Antibody variants against a DUF4286 domain-containing protein

A helical histidine stands out on the target, a DUF4286 domain-containing protein from Gammaproteobacteria: both chains of the starting antibody Fv meet around it. Every structure and binding effect described here is predicted by computation, not measured.

Target sequence: MIIYEVNCLVDNDVAGEFRVWLKTHADEVLATDGFISAEILTLVDDEHLVDRPYSKGFSIRYRVKDQSSLDHYLAHLAPALRQEGVDRFGGQLSAYRRILLEEQ

Starting design: VH: QVQLVQSGAEVKKPGASVKVSCKASGYTFGEYLINWMRQAPGQGLEWMGWIVPDSGSKTYADKFQGRVTFTLDTSISTAYMELSRLRSDDTAVYYCARMGDINDEFSSYWGQGTLVTVSS VL: DVVMTQSPLSLPVTLGQPASISCRSSQSVRLTRKYNILHWYLQKPGQSPQLLIYLASKRASGVPDRFSGSGSGTDFTLKISRVEAEDVGVYYCMQARKISYTFGQGTKLEIK

The predicted pose of the binder on its target:
């Protein structure tokens, strides 16, 4: 099982709106073949927040069946989903990503 | 600058195999999916599957499962498509194409096509 | 598989006149309220296909603004406001919302 982790940083003045949007966004991502579940977490002690005192962080961890499913998402679906965030939040949103393998 | 250059036309007998090469240049080969399509004479485009050079992950369209194999030679930035147990209805132009996200802009670069003729 | 159905399959057009091509999918290709994973390609005579429109409505780099795409869900349209001689070829819609990716049958545009 792959864990696809998306860590989002947003300005405080849009954090409430972003959190509501993020739930809908995660549900849309889960409609991708091979995406099993999503967990939304708050970032509380993250190095990317050190230089952003007026921001909040959220982490979304998707459980993905295999690399093929993730590669399809990244190549063909993610551009549209990233554009939705850019259209709505502009420069008030930034993100960084990790790919993890689940230990057995 | 991005180029995909395919191997030349081939003529095959039914029951044989064919291996088409697709050499990439102008970008970092490993980072992007290589899709394979074909087009029979007078017909439309048909997706055959894709391979990711960095991860080695592959997906084959159901119609070709069991007859098609995607491979790589990363030392020469080349992808290969091999189709086995050829039939006359496999006569087509075969294309490789790089598709994927580049700087939040969708792009698509295609090889020039490789005609494979299957005749008895 | 998601079946993509284009109409018309043959489209003779007088130079300078508008053209319109329909593409319908057997399942929704919608990803978000705004974005549909539906692309349009043009294959000019003797050439490889080239991307015209992505995400149903966005013009690819270098594509003239006389080309536009619209639609959502299962019904999509490509429009050419004024057909030029260089627009001759076969137009394909393609979905990449679901594996396996599928193309429409193609619409052959020719000057009458």
């Amino acid at each position: 099982m792959i864990i696809y982790e998306v860590n989002c940083l947003v300005d405080n003045d849009v954090a409430g709106e972003f959190r509501v949007w993020l739930k809908t966004h995660a549900d849309e991502v889960l409609a991708t073949d091979g995406f099993i579940s999503a967990e939304i977490l708050t970032l509380v002690d993250d190095e990317h927040l050190v230089d952003r005192p007026y921001s909040k962080g959220f982490s979304i961890r998707y459980r993905v069946k295999d690399q093929s499913s993730l590669d399809h998402y990244l190549a063909h679906l993610a551009p549209a989903l990233r554009q939705e965030g850019v259209d709505r939040f502009g420069g008030q949103l930034s993100a960084y990503r990790r790919i993890l393998l689940e230990e057995q | 600058q991005v180029q995909l250059v395919q191997s030349g036309a081939e003529v095959k007998k039914p029951g044989a195999s064919v291996k088409v090469s697709c050499k990439a240049s102008g970008y970092t080969f490993g980072e992007y999916l290589i899709n394979w399509m074909r087009q029979a004479p007078g017909q439309g485009l048909e997706w055959m599957g894709w391979i990711v050079p960095d991860s080695g992950s592959k997906t084959y369209a159901d119609k070709f499962q069991g007859r098609v194999t995607f491979t790589l030679d990363t030392s020469i930035s080349t992808a290969y498509m091999e189709l086995s147990r050829l039939r006359s209805d496999d006569t087509a132009v075969y294309y490789c194409a790089r598709m994927g996200d580049i700087n939040d802009e969708f792009s698509s670069y295609w090889g020039q096509g490789t005609l494979v003729t299957v005749s008895s | 598989d998601v079946v993509m159905t284009q109409s018309p399959l043959s489209l003779p057009v007088t130079l300078g006149q508008p053209a319109s091509i329909s593409c319908r999918s057997s399942q929704s290709v919608r990803l978000t309220r705004k974005y549909n994973i539906l692309h349009w390609y043009l294959q000019k005579p003797g050439q490889s296909p080239q991307l015209l429109i992505y995400l149903a409505s966005k013009r690819a780099s270098g594509v003239p603004d006389r080309f536009s795409g619209s639609g959502s869900g299962t019904d999509f349209t490509l429009k050419i406001s004024r057909v030029e001689a260089e627009d001759v070829g076969v137009y394909y819609c393609m979905q990449a919302r679901k594996i396996s990716y599928t193309f429409g049958q193609g619409t052959k545009l020719e000057i009458k």

H: and L: mark the antibody's heavy and light chains, each numbered sequentially. Residues without a prefix, such as that histidine, His76, belong to the target. Each trial modifies and is compared with the baseline, the best design so far.

What happens when H:V52Y, L:Y35N and L:I37L are made together? Predicted binding is greatly reduced. In the baseline, H:Val52 rests on Asp71 and L:Ile37 on Leu77, while L:Tyr35 lies across Ala80, Gln83 and Glu84 and hydrogen-bonds to Asp87. Asparagine probably cannot cover as much helix, but the variant cannot be placed reliably, and no single substitution can be blamed.

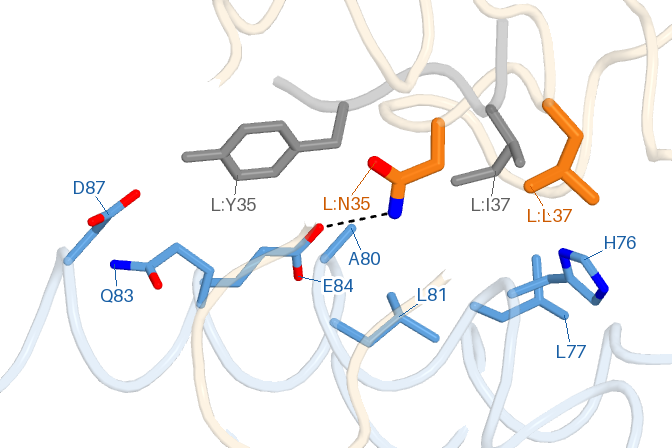
L:Y35N and L:I37L near Leu77, Ala80 and Glu84, with old side chains gray, new ones orange and target residues blue. In every panel, a dashed line is a polar contact in that particular model; the description keeps to bonds found in a majority of the models.

How do H:L33I and H:S57L fare? The modelled interaction gets much weaker. Beforehand, H:Leu33 touches Ala75, and H:Ser57 sits against Gln67 while hydrogen-bonding to Asp71. Leucine has no hydroxyl to offer that carboxylate, a possible cause, although the new complex is too uncertain to inspect.

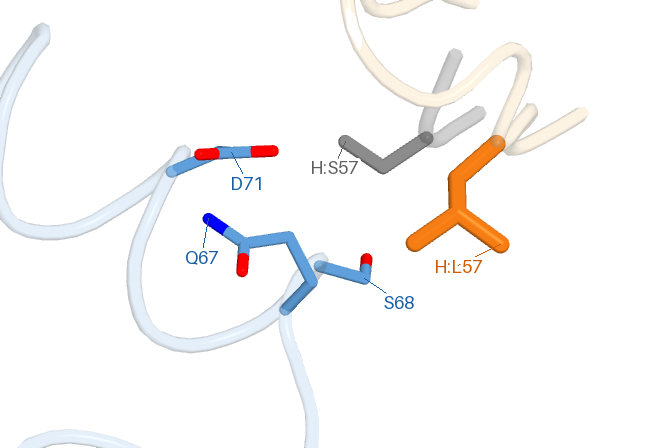
H:S57L beside Gln67, Ser68 and Asp71.

What comes of combining H:L33Y, H:D104Y and L:L31V? Predicted binding is essentially unchanged, and the starting design remains the baseline. H:Tyr33 keeps the Ala75 contact and adds a hydrogen bond to the Asp71 backbone. H:Tyr104 finds no stable partner where aspartate grazed Arg82, and the shorter L:Val31 holds Leu81 but releases Leu77. Hydrogen bonds from H:Ser55 to Asp71 and L:Thr32 to Glu84 also disappear, so gains and losses may cancel.

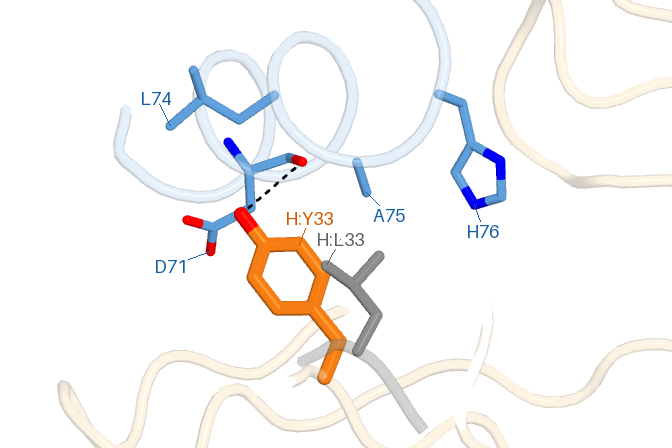
H:L33Y with Asp71, Leu74, Ala75 and His76.

What does H:D101L do in CDR-H3? Predicted binding is greatly improved, and this variant becomes the baseline. The aspartate only brushes Leu74, Ala75 and Pro79. Leucine settles against His76 and Pro79, and its backbone hydrogen-bonds to that of Ala75. This largely nonpolar patch probably suits a hydrocarbon better than a charge that must shed water. The gain comes despite losses elsewhere, including the bond from L:Tyr35 to Asp87.

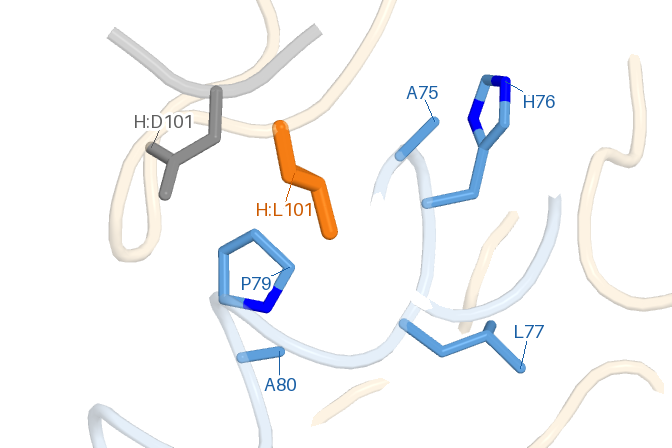
H:D101L near Ala75, His76 and Pro79, with the old binder laid onto the new pose.

Does H:F106L, in the same loop, make a difference? It is expected neither to help nor to hurt, and is not kept. Phenylalanine leans on His76, whereas leucine makes no lasting target contact. Meanwhile H:Ser55 regains Gln67 and its bond to Asp71, which may compensate.

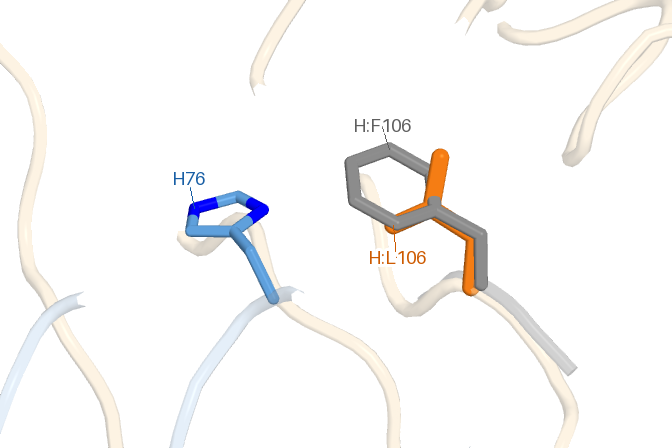
H:F106L next to His76.

What is the effect of H:W50N with L:I99H? Predicted binding is weaker. The broad ring of H:Trp50 in CDR-H2 covers Ser68, Asp71 and His72, and asparagine holds none of them. L:His99 keeps isoleucine's contact with His72 and hydrogen-bonds to the Ser68 backbone and, through its own backbone, to Asp33. These polar links may not repay the lost aromatic surface and the lost bond from L:Tyr101 to His72.

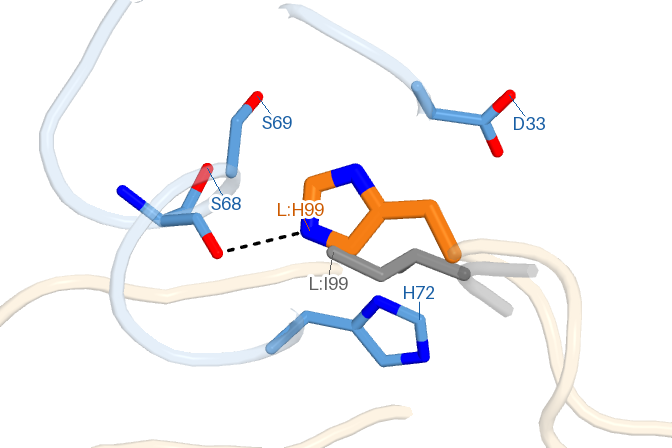
L:I99H among Asp33, Ser68, Ser69 and His72.

How does the design respond to H:N103L, L:L31W and L:Y35W? It is far inferior by the score. H:Leu103 stays peripheral, skimming Arg82 instead of Pro79. In CDR-L1, L:Trp31 retains Leu77 and Leu81, reaches Tyr73 and hydrogen-bonds to Thr32. L:Trp35 keeps Ala80 and trades packing against Glu84 for a hydrogen bond, while L:Thr32 loses Glu84 altogether. The large rings may displace the loop despite their added contacts.

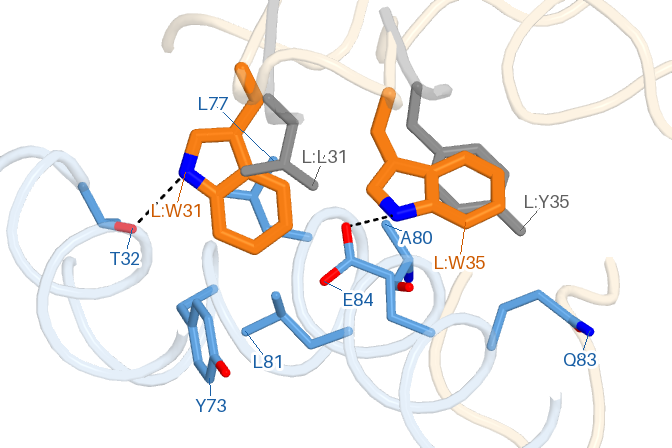
L:L31W and L:Y35W with Thr32, Tyr73, Leu77, Leu81 and Glu84.

And what of L:L31F and L:Y35F at those same light-chain positions? The modelled interaction gets weaker. L:Phe31 adds Ala31 to leucine's partners, Leu77 and Leu81, and L:Phe35 meets Ala80 and Glu84 as tyrosine does. Again L:Thr32 lets go of Glu84, suggesting that extra bulk beside it disturbs its fit, though neither substitution is tested alone.

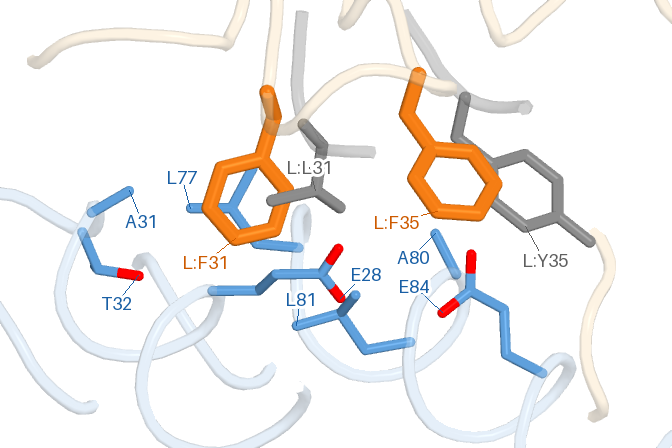
L:L31F and L:Y35F near Ala31, Leu77, Ala80, Leu81 and Glu84.

What does H:L33Y do by itself? Predicted binding is improved, and the substitution joins the baseline. Leucine at this CDR-H1 position reaches only Ala75. Tyrosine also lies against Asp71 and hydrogen-bonds to its backbone, apparently outweighing the contact H:Trp50 loses with Ser68. This suggests that its companions in the earlier trial masked a benefit, although the baseline has changed since.

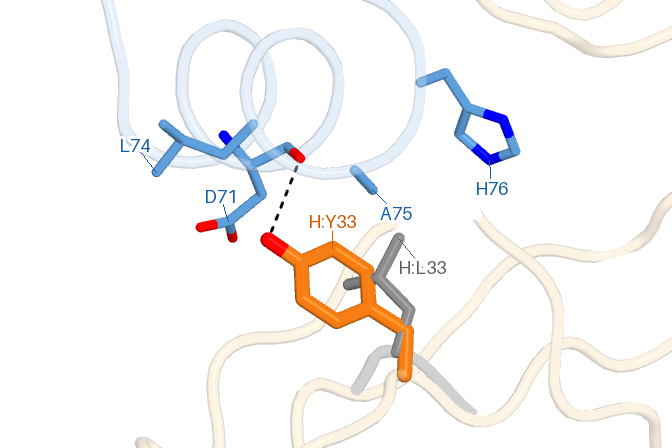
H:L33Y beside Asp71 and Ala75.

How do H:L101V and H:F106V compare with the baseline? Predicted binding is much weaker. H:Val101 touches Ala75 and Pro79 but lacks leucine's backbone hydrogen bond and His76 contact, and H:Val106 also gives up His76. Although H:Trp50 now meets that histidine, the short, branched valines seem unable to hold CDR-H3 against the helix in the same way.

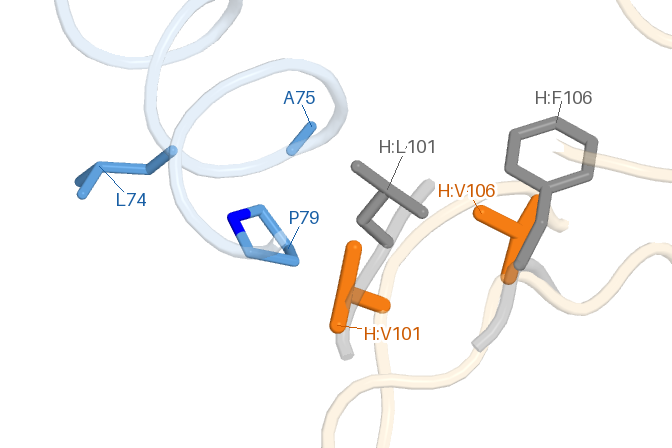
H:L101V and H:F106V with Leu74, Ala75 and Pro79, the old binder overlaid on the new pose.

What follows from L:A96H and L:K98S in CDR-L3? The pair is expected to hurt badly. L:Ala96 sits directly against His76, while L:Lys98 only grazes Asp33 and His72 in the baseline. Histidine may be too large for alanine's space, but no dependable model of the variant complex is available to confirm this.

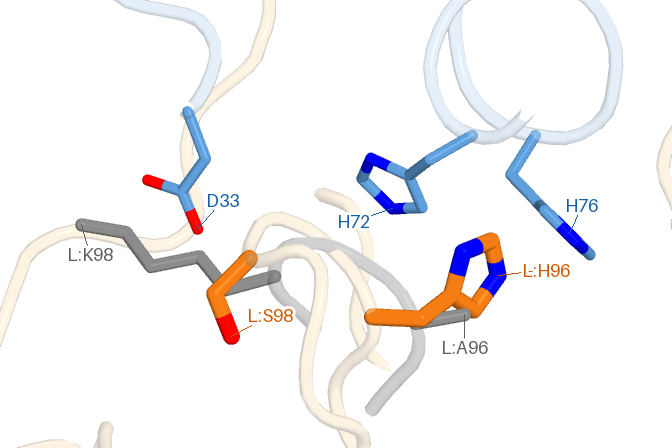
L:A96H and L:K98S near Asp33, His72 and His76.

Does L:R97I, between those positions, matter? Predicted binding stays about the same, so arginine is retained. Both residues hydrogen-bond to His72 through the main chain, which plausibly explains why such different side chains are interchangeable here.

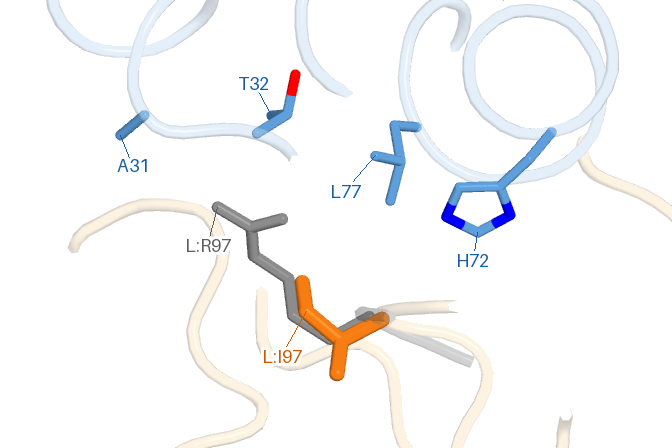
L:R97I with Ala31, Thr32, His72 and Leu77.

How does L:Y101W turn out? Predicted binding is sharply reduced. L:Tyr101 touches and hydrogen-bonds to both His72 and His76, which suits a hydroxyl able to donate and accept. Tryptophan still touches both but bonds only to His72. H:Phe106 and L:Ala96 also lose His76, so the larger ring probably disrupts the arrangement around it.

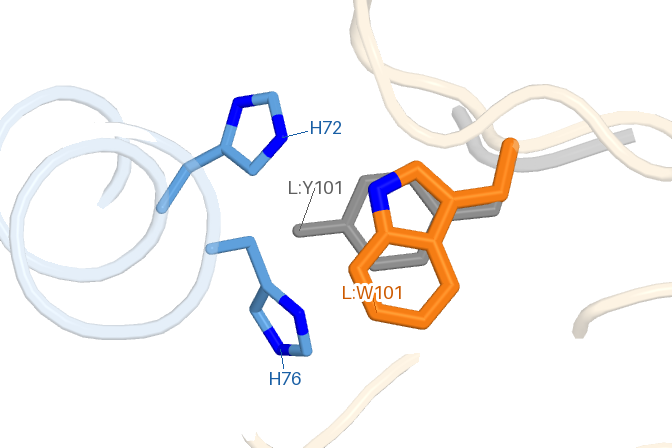
L:Y101W beside His72 and His76.

What does H:S57Q bring to CDR-H2? The modelled interaction gets far weaker. Serine hydrogen-bonds to Asp71, whereas glutamine lies against Gln67 instead. H:Tyr33 gains a bond to Asp71, but distant contacts with Gln83 and Glu84 vanish. Taken with the earlier leucine variant, this suggests that the position needs a short polar side chain.

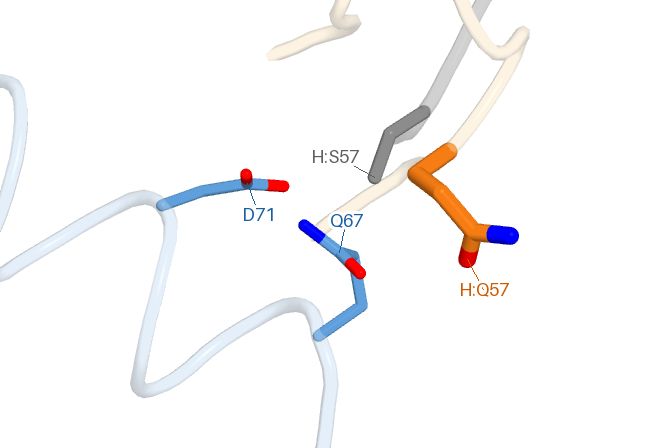
H:S57Q with Gln67 and Asp71.

What about L:L31K on its own? The variant is far inferior by the score. L:Leu31 nestles against Leu77 and Leu81, and with lysine there the antibody has no convincing bound position. The likely reason is the cost of pressing a charge onto a hydrophobic patch.

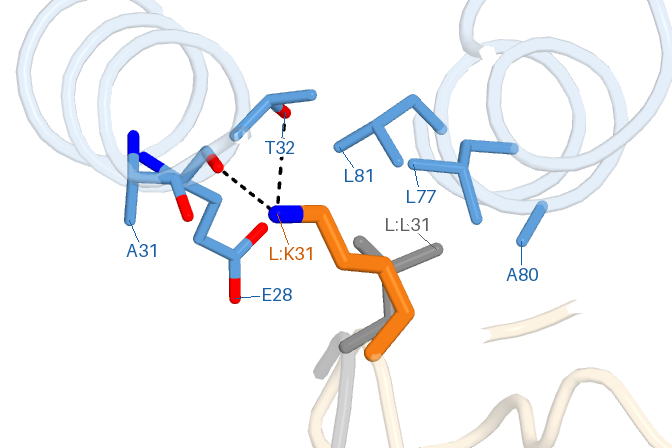
L:L31K near Glu28, Leu77 and Leu81.

Where do H:D104L and L:A96T leave the design? Predicted binding is stronger, and both are carried forward. H:Asp104 touches only Gln83, while leucine spreads over Pro79 and Ala80 as well. L:Thr96 preserves alanine's contact with His76 and adds a hydrogen bond to it. Either or both could account for the gain, which comes even as CDR-L1 loses contacts with Glu28 and Glu84.

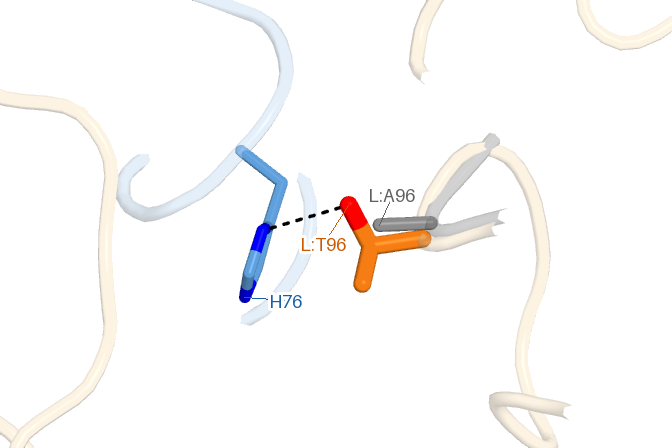
L:A96T next to His76.

What results from H:Y33L, H:V52S and L:R97Y together? The combination is superior by the score and becomes the baseline. H:Leu33 keeps Ala75 but gives up tyrosine's hold on Asp71, H:Ser52 scarcely reaches the Asp71 that valine rested on, and L:Tyr97 keeps the backbone bond to His72. Nearby, H:Ser55 recovers Gln67 and its bond to Asp71, and H:Trp50 regains Ser68 as H:Thr59 loses it. CDR-H2 may sit more comfortably, but the contacts do not clearly explain the result or single out a substitution.

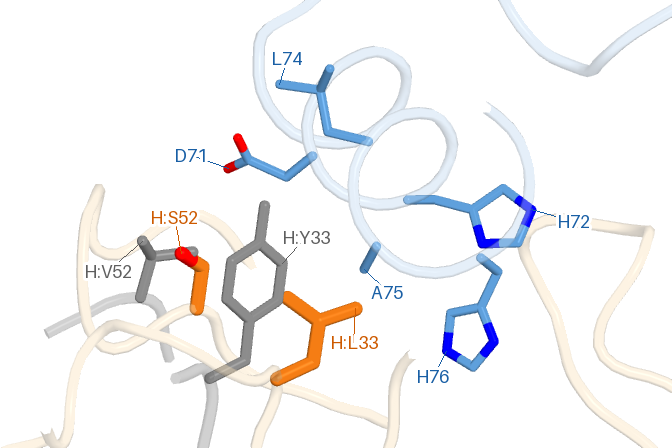
H:Y33L and H:V52S with Asp71, His72 and Ala75.

This last variant is the best overall, with predicted binding far stronger than at the start. It carries H:V52S, H:D101L, H:D104L, L:A96T and L:R97Y.

Final design: VH: QVQLVQSGAEVKKPGASVKVSCKASGYTFGEYLINWMRQAPGQGLEWMGWISPDSGSKTYADKFQGRVTFTLDTSISTAYMELSRLRSDDTAVYYCARMGLINLEFSSYWGQGTLVTVSS VL: DVVMTQSPLSLPVTLGQPASISCRSSQSVRLTRKYNILHWYLQKPGQSPQLLIYLASKRASGVPDRFSGSGSGTDFTLKISRVEAEDVGVYYCMQTYKISYTFGQGTKLEIK

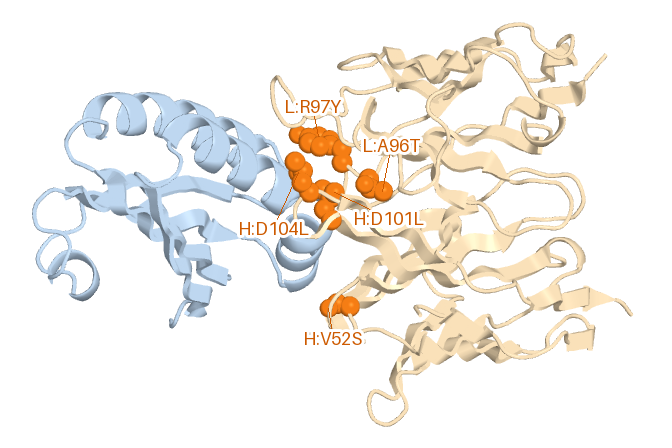
The whole final complex, with the target pale blue, the binder pale orange and side chains that differ from the start as orange spheres.

What, then, does this target want from a binder? The predictions favor nonpolar CDR-H3 side chains along the stretch from Ala75 to Gln83. The clearest case is H:Leu101, with its backbone bonded to Ala75, while H:Leu104 is supported only as part of a pair. Around His72 and His76 they favor well-fitted hydroxyls, from L:Tyr101 and probably L:Thr96, with the ring of H:Trp50 alongside. Asp71 is served by short donors, H:Ser57 and H:Ser55, and the Leu77 and Leu81 patch by the medium-sized aliphatic L:Leu31. At the edges, L:Lys34 and L:Lys98 form salt bridges with Asp87 and Asp33, though neither is tested alone. The side chain at L:97 appears free to vary.

The predictions argue against charge at H:101 or L:31, a longer side chain at H:57 and tryptophan at L:101. On the less direct evidence of combined substitutions, they also disfavor aromatic bulk at L:31 or L:96, removing the ring at H:50, and shortening both H:101 and H:106 to valine.